# Substitutions in a nanobody facing a bacterial HxlR-type helix-turn-helix protein

The site on this bacterial HTH hxlR-type domain-containing protein poses a mixed chemical problem. Its helices present aromatic and aliphatic side chains right beside glutamates and an aspartate, so a binder has to cover the nonpolar surface without stranding the neighboring charges away from water.

Target sequence: MDCYIHVSTTIQAIGGRWKMLILWHLEEGERRYNELRRLIPGVSQKMLSQQLKELEQDGLIERKVFPETPPRVEYAMTPYGKTLRPIFDIMYEWGVNHRQRQTTEGTE

Starting nanobody: QVQLQESGGGLEQPGGSLRLSCATSGVTVSNYNVGWYRQAPGKQRELVATFKVLGYPEYADFVEGRFTISRDNAKNTVYLQMNGLRPEDTAVYYCHALKRSFFRRKPEEYWGQGTQVTVSS

The two are predicted to dock like this:
Amino acid sequence: MDCYIHVSTTIQAIGGRWKMLILWHLEEGERRYNELRRLIPGVSQKMLSQQLKELEQDGLIERKVFPETPPRVEYAMTPYGKTLRPIFDIMYEWGVNHRQRQTTEGTE
Amino acid sequence: QVQLQESGGGLEQPGGSLRLSCATSGVTVSNYNVGWYRQAPGKQRELVATFKVLGYPEYADFVEGRFTISRDNAKNTVYLQMNGLRPEDTAVYYCHALKRSFFRRKPEEYWGQGTQVTVSS
Repeated sequence: MDCYIHVSTTIQAIGGRWKMLILWHLEEGERRYNELRRLIPGVSQKMLSQQLKELEQDGLIERKVFPETPPRVEYAMTPYGKTLRPIFDIMYEWGVNHRQRQTTEGTE
Repeated sequence: QVQLQESGGGLEQPGGSLRLSCATSGVTVSNYNVGWYRQAPGKQRELVATFKVLGYPEYADFVEGRFTISRDNAKNTVYLQMNGLRPEDTAVYYCHALKRSFFRRKPEEYWGQGTQVTVSS
């Protein structure tokens, strides 16, 4: 049964604590590494670097290096990365509904 | 330009029925949470019913099974069938459309002009 593999692939590409938040900040425009660190409180330097590499490897963001002194590095969402918008929108709606059920004492 | 046009309000007797319509343009109704709020004089606007973008209806407790919301995607219209009307149902009924987007800071939100429902005693 191949259907669960496809959903799992989506989860692997965007799941975890940091990737959606990184993408959220990059949708507005290009960001330098240190800008992302300031915009995402609590993420370690090691974790942010790892998450950015994974997002780049999946083709969701691009890393641009400008040959300045010192070199300027910026990140941005790719057009492919932006195809995630309807996925995130429906996840948002589902999350709002789920939290409402939790506050209205929804047992079971 | 987005427009929400309500119709079907009017005067009814207790126990009577009305069918409200919300014809939408400028949006695709199935992409929004579309429903009805009501406001009586001196009271806060309150949710009556909404047809969720997730594909199911949701009702306020005071509806008590008397109202049924439905969505017709082909006509881009949402309906509220109101049965068993009571004097306390007297209010202006507003169509409301809401779409949340992960990347936008504010949801898209639209309101109709409202239609008066009056239930005599």

All structures here are computed, and each change in binding reflects how a prediction model judges the mutant's interface, with nothing measured. Numbering runs sequentially along each chain and follows no antibody scheme.

At the outset, the nanobody's CDR3 lies against target W24, F88 and their neighbors, while CDR1 and CDR2 meet the helix around target E93. Each mutant is compared with the parent sequence, meaning the best design up to that point. Substitutions are always in the nanobody.

## F103L

F103, in CDR3, rests against target W24, E27, M77, R85 and F88. With leucine there, predicted affinity falls far below that of the parent sequence. No reliable pose emerges. Leucine is hydrophobic but smaller and has no flat ring, so nonpolar character alone seems insufficient here.

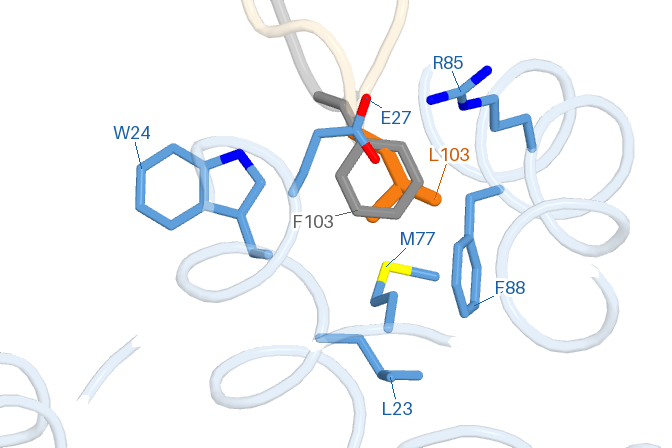
F103L, with the old side chain in gray, the new one in orange, and target residues including W24, R85 and F88 in blue. Here and below, any dashes link polar atoms that lie close in one sampled model; a bond that most other predictions lack is treated as absent in the text.

## R100D/F103G

R100, also in CDR3, lies along target Y92, E93 and V96, holding E93 through a salt bridge and a backbone hydrogen bond. This mutant replaces both it and the F103 ring. It is predicted to be much the weaker binder and cannot be placed with confidence. Putting an acid beside E93 and deleting the ring could each explain the loss.

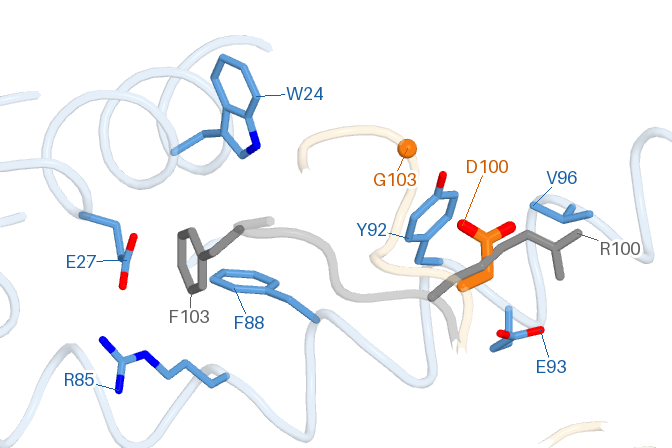
R100D/F103G laid onto the parent's pose, near target W24, F88, Y92 and E93.

## Y56W/F102I

Y56 in CDR2 hydrogen-bonds to target N97. F102 in CDR3 contacts target M20, W24 and F88, with backbone hydrogen bonds to W24 and D89. The model suggests that this mutant binds far less tightly than the parent sequence, and it finds no dependable pose. Branched isoleucine may fit poorly among the target's rings, though the lost tyrosine hydroxyl could also contribute.

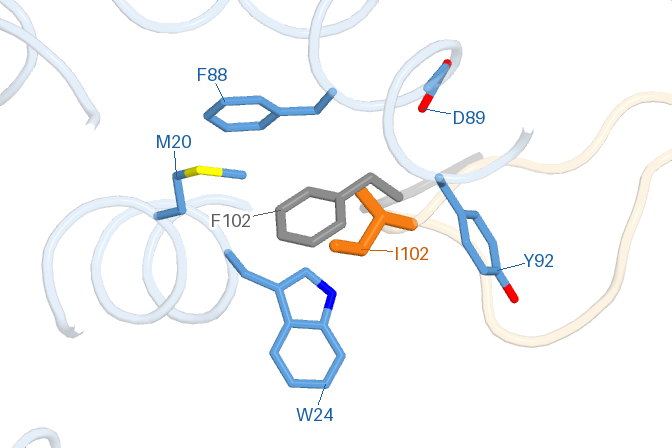
F102I beside target M20, W24, F88, D89 and Y92.

## Y56M/R100K

Here Y56, the partner of target N97, changes along with R100, the partner of target E93. Should both substitutions be adopted, the target is expected to be held much more weakly. The binding geometry is left uncertain. Lysine keeps the charge without arginine's broad hydrogen-bonding group, and methionine has no hydroxyl, so either may be responsible.

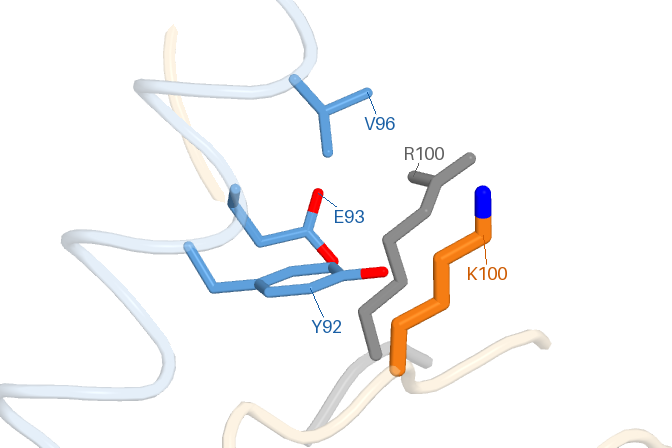
R100K beside target Y92, E93 and V96.

## V53N/R105K

V53 in CDR2 leans on target E93, while R105 in CDR3 touches target W24 and forms a salt bridge with E28. Binding drops, per the model, and the starting design remains the parent sequence. Both new residues keep their predecessors' contacts, but R100 loses its packing and backbone hydrogen bond to E93. That indirect change may contribute, although it cannot be assigned to either substitution.

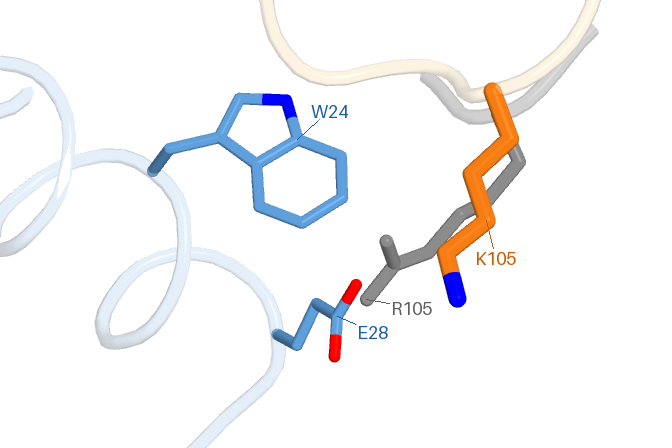
R105K beside target W24 and E28.

## E58D/F103W

E58 in CDR2 only grazes target N97, whereas F103 sits among target W24, E27, M77, R85 and F88. With both replaced, binding is expected to increase, and this mutant becomes the parent sequence.

D58 makes no persistent contact. W103 trades M77 for target L23, keeps the other neighbors and hydrogen-bonds to the backbone of R85. A larger ring with an NH donor plausibly suits this spot, though this mutant cannot separate the two substitutions. Elsewhere, nanobody F102 reaches target Y92 and nanobody R104 pairs with target E27. Y56 loses its bond to N97, and R100 loses its packing and backbone bond to E93 while keeping the salt bridge.

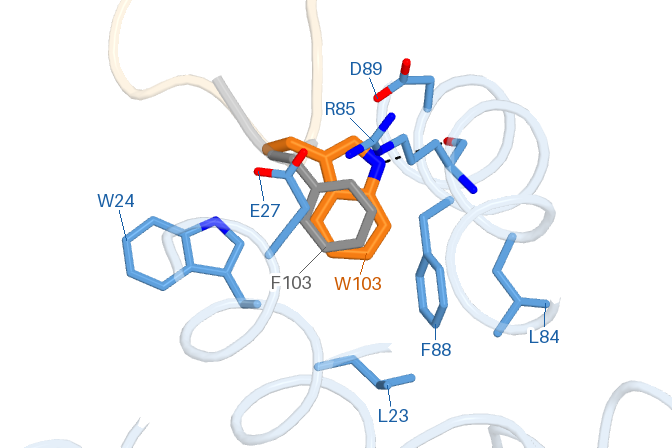
F103W among target L23, W24, E27, R85 and F88.

## N33R/K52L

N33 in CDR1 hydrogen-bonds to target E93, and K52 in CDR2 to target N97. Changing both gives a much lower predicted affinity than the parent sequence has. R33 forms a salt bridge with E93 and a hydrogen bond to N97, and L52 rests on N97. However, nanobody L54 comes away from target E93, W94 and N97, suggesting that the new polar contacts do not repay the lost packing.

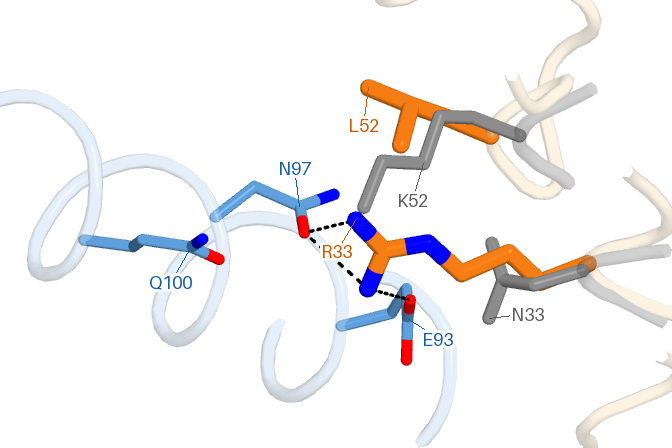
N33R/K52L near target E93, N97 and Q100.

## R100Y

In the current parent sequence, R100 lies on target Y92 and V96 and pairs with E93. The tyrosine mutant is modelled as by far the weaker binder. Y100 contacts the same residues and makes a backbone hydrogen bond to E93, while the bond to target N97 passes from K52 to Y56. The salt bridge is gone, so packing probably cannot replace the positive charge here.

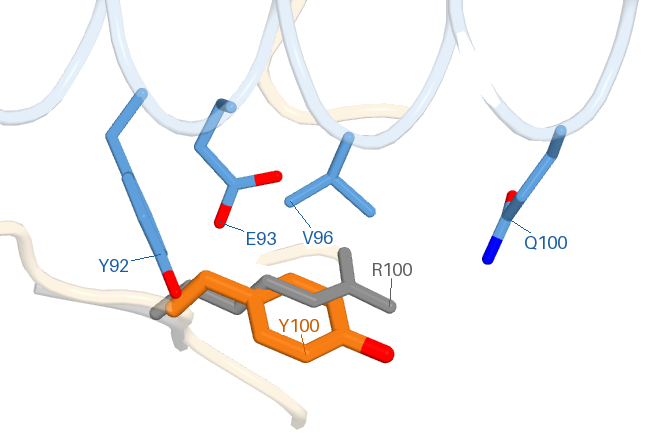
R100Y beside target Y92, E93, V96 and Q100.

## W103K

W103 contacts target L23, W24, E27, R85 and F88 and hydrogen-bonds to the R85 backbone. Taken alone, lysine is predicted to bind far less tightly, and no convincing pose results. Although target E27 is nearby, a flexible, charged chain is probably a poor substitute for a ring against W24 and F88.

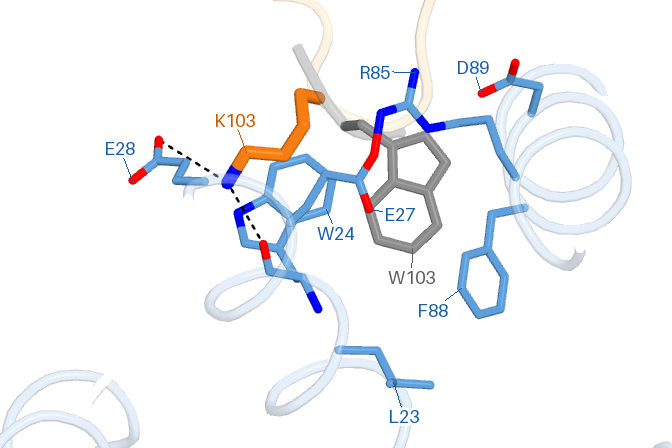
W103K among target L23, W24, E27, R85 and F88.

## W103A

Alanine trims W103, with its contacts to the target's W24 and F88 patch, down to a methyl group. Should this be adopted, the predicted hold on the target is far weaker. The model cannot settle on a placement. Since alanine adds neither charge nor bulk, the missing ring is the likely cause.

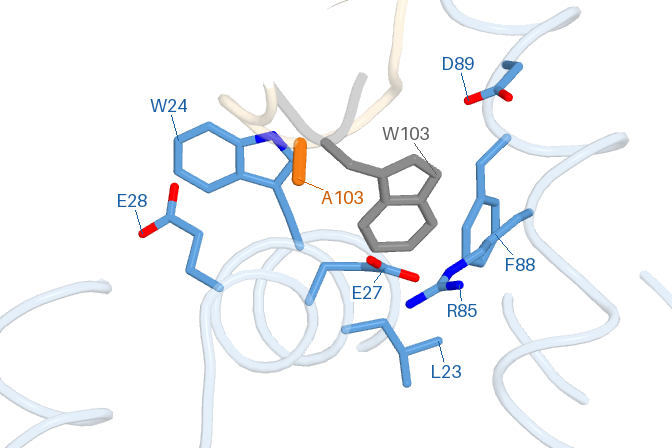
W103A among target L23, W24, E27, R85 and F88.

## L54H/F102L

L54 in CDR2 sits against target I90, E93, W94 and N97. F102 touches target M20, W24, F88 and Y92, with backbone bonds to W24 and D89. Binding drops steeply, per the model, leaving no trustworthy pose. Histidine brings polarity to a partly hydrophobic patch and leucine removes an aromatic ring, but their effects cannot be separated.

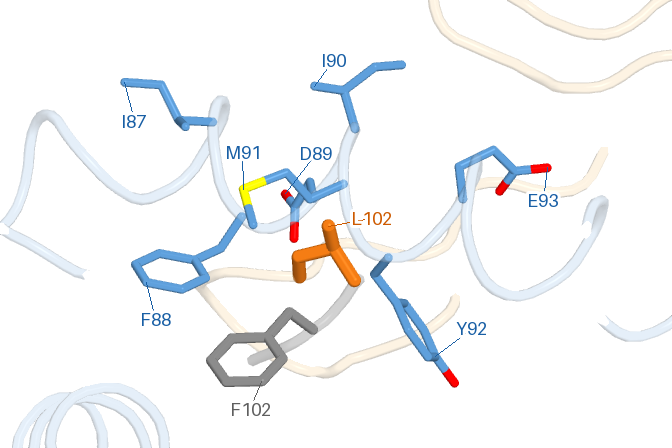
F102L laid onto the parent's pose, near target F88, D89, Y92 and E93.

## W103F/R105P

W103 spans target L23, W24, E27, R85 and F88, while R105 now just rests on target W24. With both replaced, binding is expected to decrease relative to the parent sequence. F103 returns to M77, giving up L23 and the R85 backbone bond, and P105 has no lasting contact. The nanobody's S101 also loses its bond to target D89, and F102 and R104 leave Y92 and E27, respectively. Y56 and R100 regain their original contacts, apparently without making up the difference.

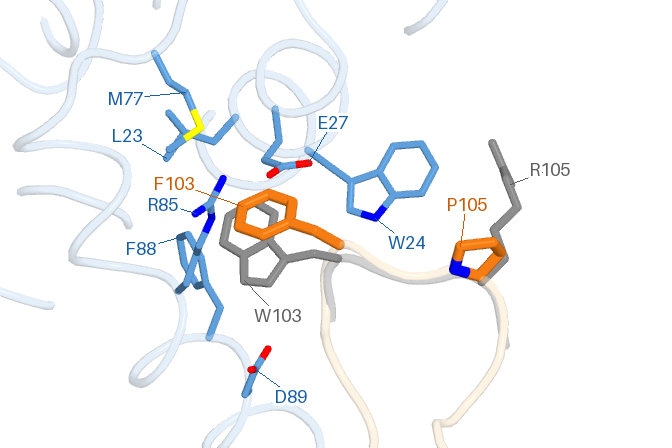
W103F/R105P near target W24, E27, M77, R85 and F88.

## N33F/F102G

These substitutions replace N33, hydrogen-bonded to target E93, and F102, nestled against target M20, W24, F88 and Y92. Predicted affinity is greatly reduced, and the complex has no well-defined pose. Phenylalanine cannot supply the asparagine's hydrogen bond, while glycine removes a ring and may loosen CDR3. Either could account for the result.

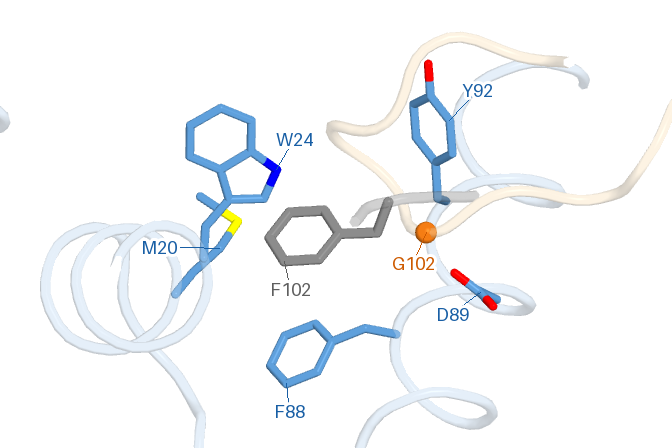
F102G laid onto the parent's pose, near target M20, W24, F88, D89 and Y92.

## W103F

This mutant keeps D58 and reverts only W103, the residue that reaches target L23 and the R85 backbone. It is predicted to be the weaker binder. F103 resumes its original contacts, including M77, and Y56 and R100 recover theirs. K52 loses target N97, F102 loses Y92, and R104 loses E27. The comparison isolates a benefit of tryptophan, plausibly from its broader ring and extra hydrogen bond.

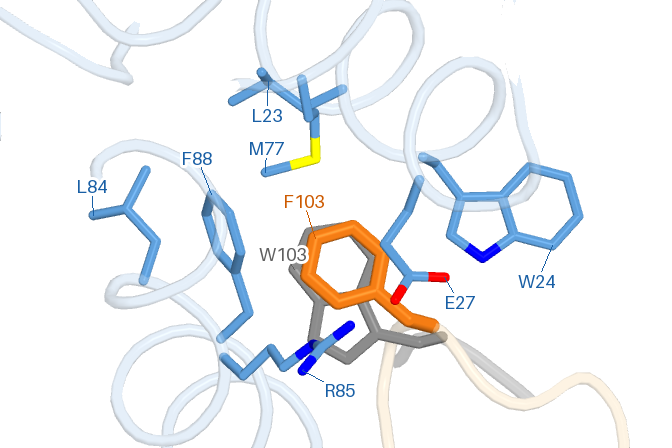
W103F among target L23, W24, E27, M77, R85 and F88.

## S101N

S101 in CDR3 hydrogen-bonds to target D89. On its own, asparagine is expected to bind far less tightly than the parent sequence. N101 merely brushes D89 and Y92. R100 regains its closer contact with target E93, but R104 loses its salt bridge to E27. The longer amide probably cannot reproduce the geometry of serine's short hydroxyl.

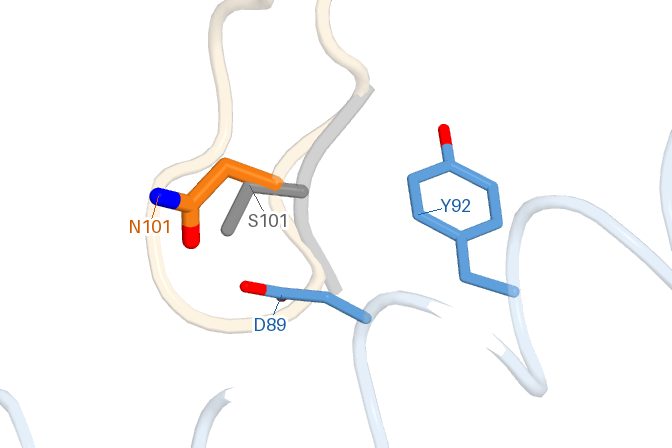
S101N beside target D89 and Y92.

## R100Y/W103F

R100 supplies a salt bridge to target E93, and W103 a hydrogen bond to the target's R85 backbone. Should both be replaced, the target is predicted to be held much more weakly. Y100 lies along Y92, E93 and V96, and F103 takes its original position, but neither bond survives. Y56 regains N97, while L54, F102 and R104 each lose contact with part of the target. The result agrees with both single mutants.

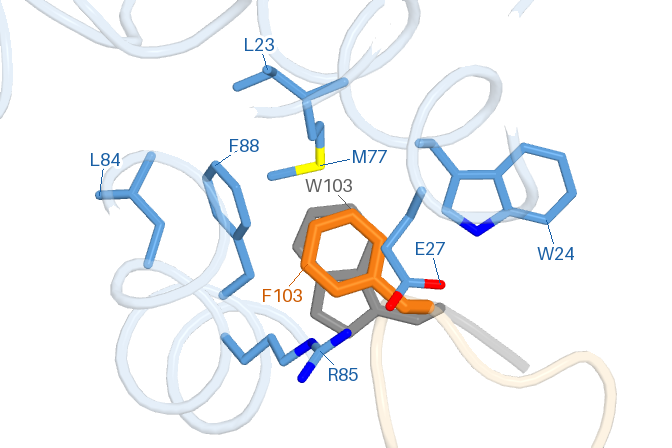
W103F, from the R100Y/W103F mutant, among target W24, E27, M77, R85 and F88.

## S101A

Alanine keeps S101 small but removes the hydroxyl, its likely link to target D89. Binding drops sharply, per the model, and no credible pose remains. Together with S101N, this suggests that the position needs both small size and a hydrogen-bond donor.

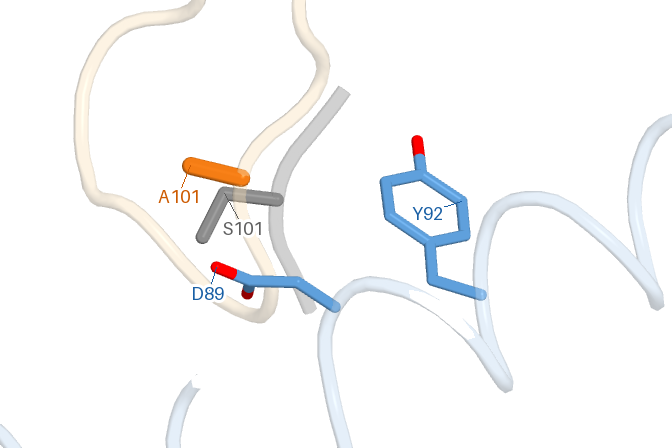
S101A beside target D89 and Y92.

## L54F

L54 lies against target I90, E93, W94 and N97. With phenylalanine there, binding is expected to increase, and the substitution is carried forward. F54 keeps the same neighbors, probably covering I90 and W94 more fully. Nanobody V53 now reaches I90 too, and R104 shifts from target E27 to W24 and E28. K52 loses its bond to N97, and R100 leaves V96.

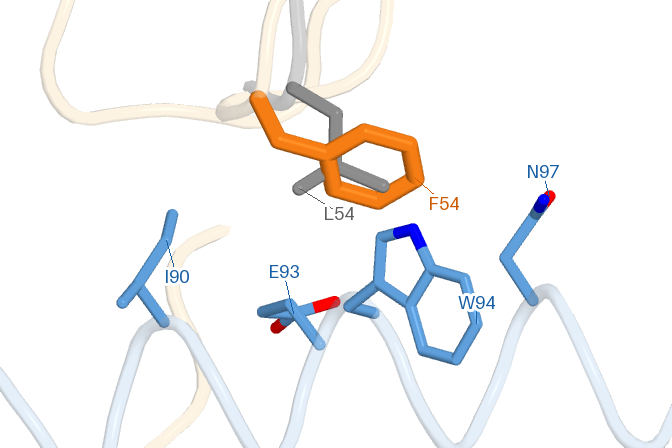
L54F against target I90, E93, W94 and N97.

## The resulting design: L54F/E58D/F103W

The best design overall has a confidently modelled interface and is predicted to bind far better than the starting nanobody.

Final sequence: QVQLQESGGGLEQPGGSLRLSCATSGVTVSNYNVGWYRQAPGKQRELVATFKVFGYPDYADFVEGRFTISRDNAKNTVYLQMNGLRPEDTAVYYCHALKRSFWRRKPEEYWGQGTQVTVSS

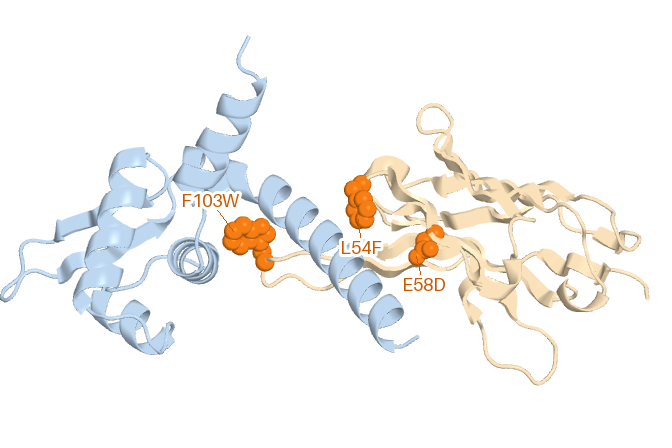
The final complex, with the target in pale blue, the nanobody in pale orange and the substituted side chains as orange spheres.

## What this target wants from a binder

The predictions favor aromatic rings on both hydrophobic patches. At nanobody position 103, tryptophan does best, covering target L23, W24 and F88 and bonding to the R85 backbone. Phenylalanine is second, and leucine, lysine and alanine fare badly. At 54, phenylalanine is preferred to leucine against target I90 and W94. F102 also looks worth keeping, although it is only ever replaced alongside another residue.

Between the patches, the predictions favor specific partners for the target's acids: serine at 101 for D89, and arginine at 100 for E93. N33 also bonds to E93, but is never tested alone. R104 and R105 finish paired with target E28 and E27, though each also sits near a like charge, R31 and R85 respectively. D58 has no demonstrated benefit of its own.

The changes to avoid, by these predictions, are shrinking the CDR3 rings, removing the charge at 100, altering the serine at 101, and gaining polar contacts at the cost of packing at 54.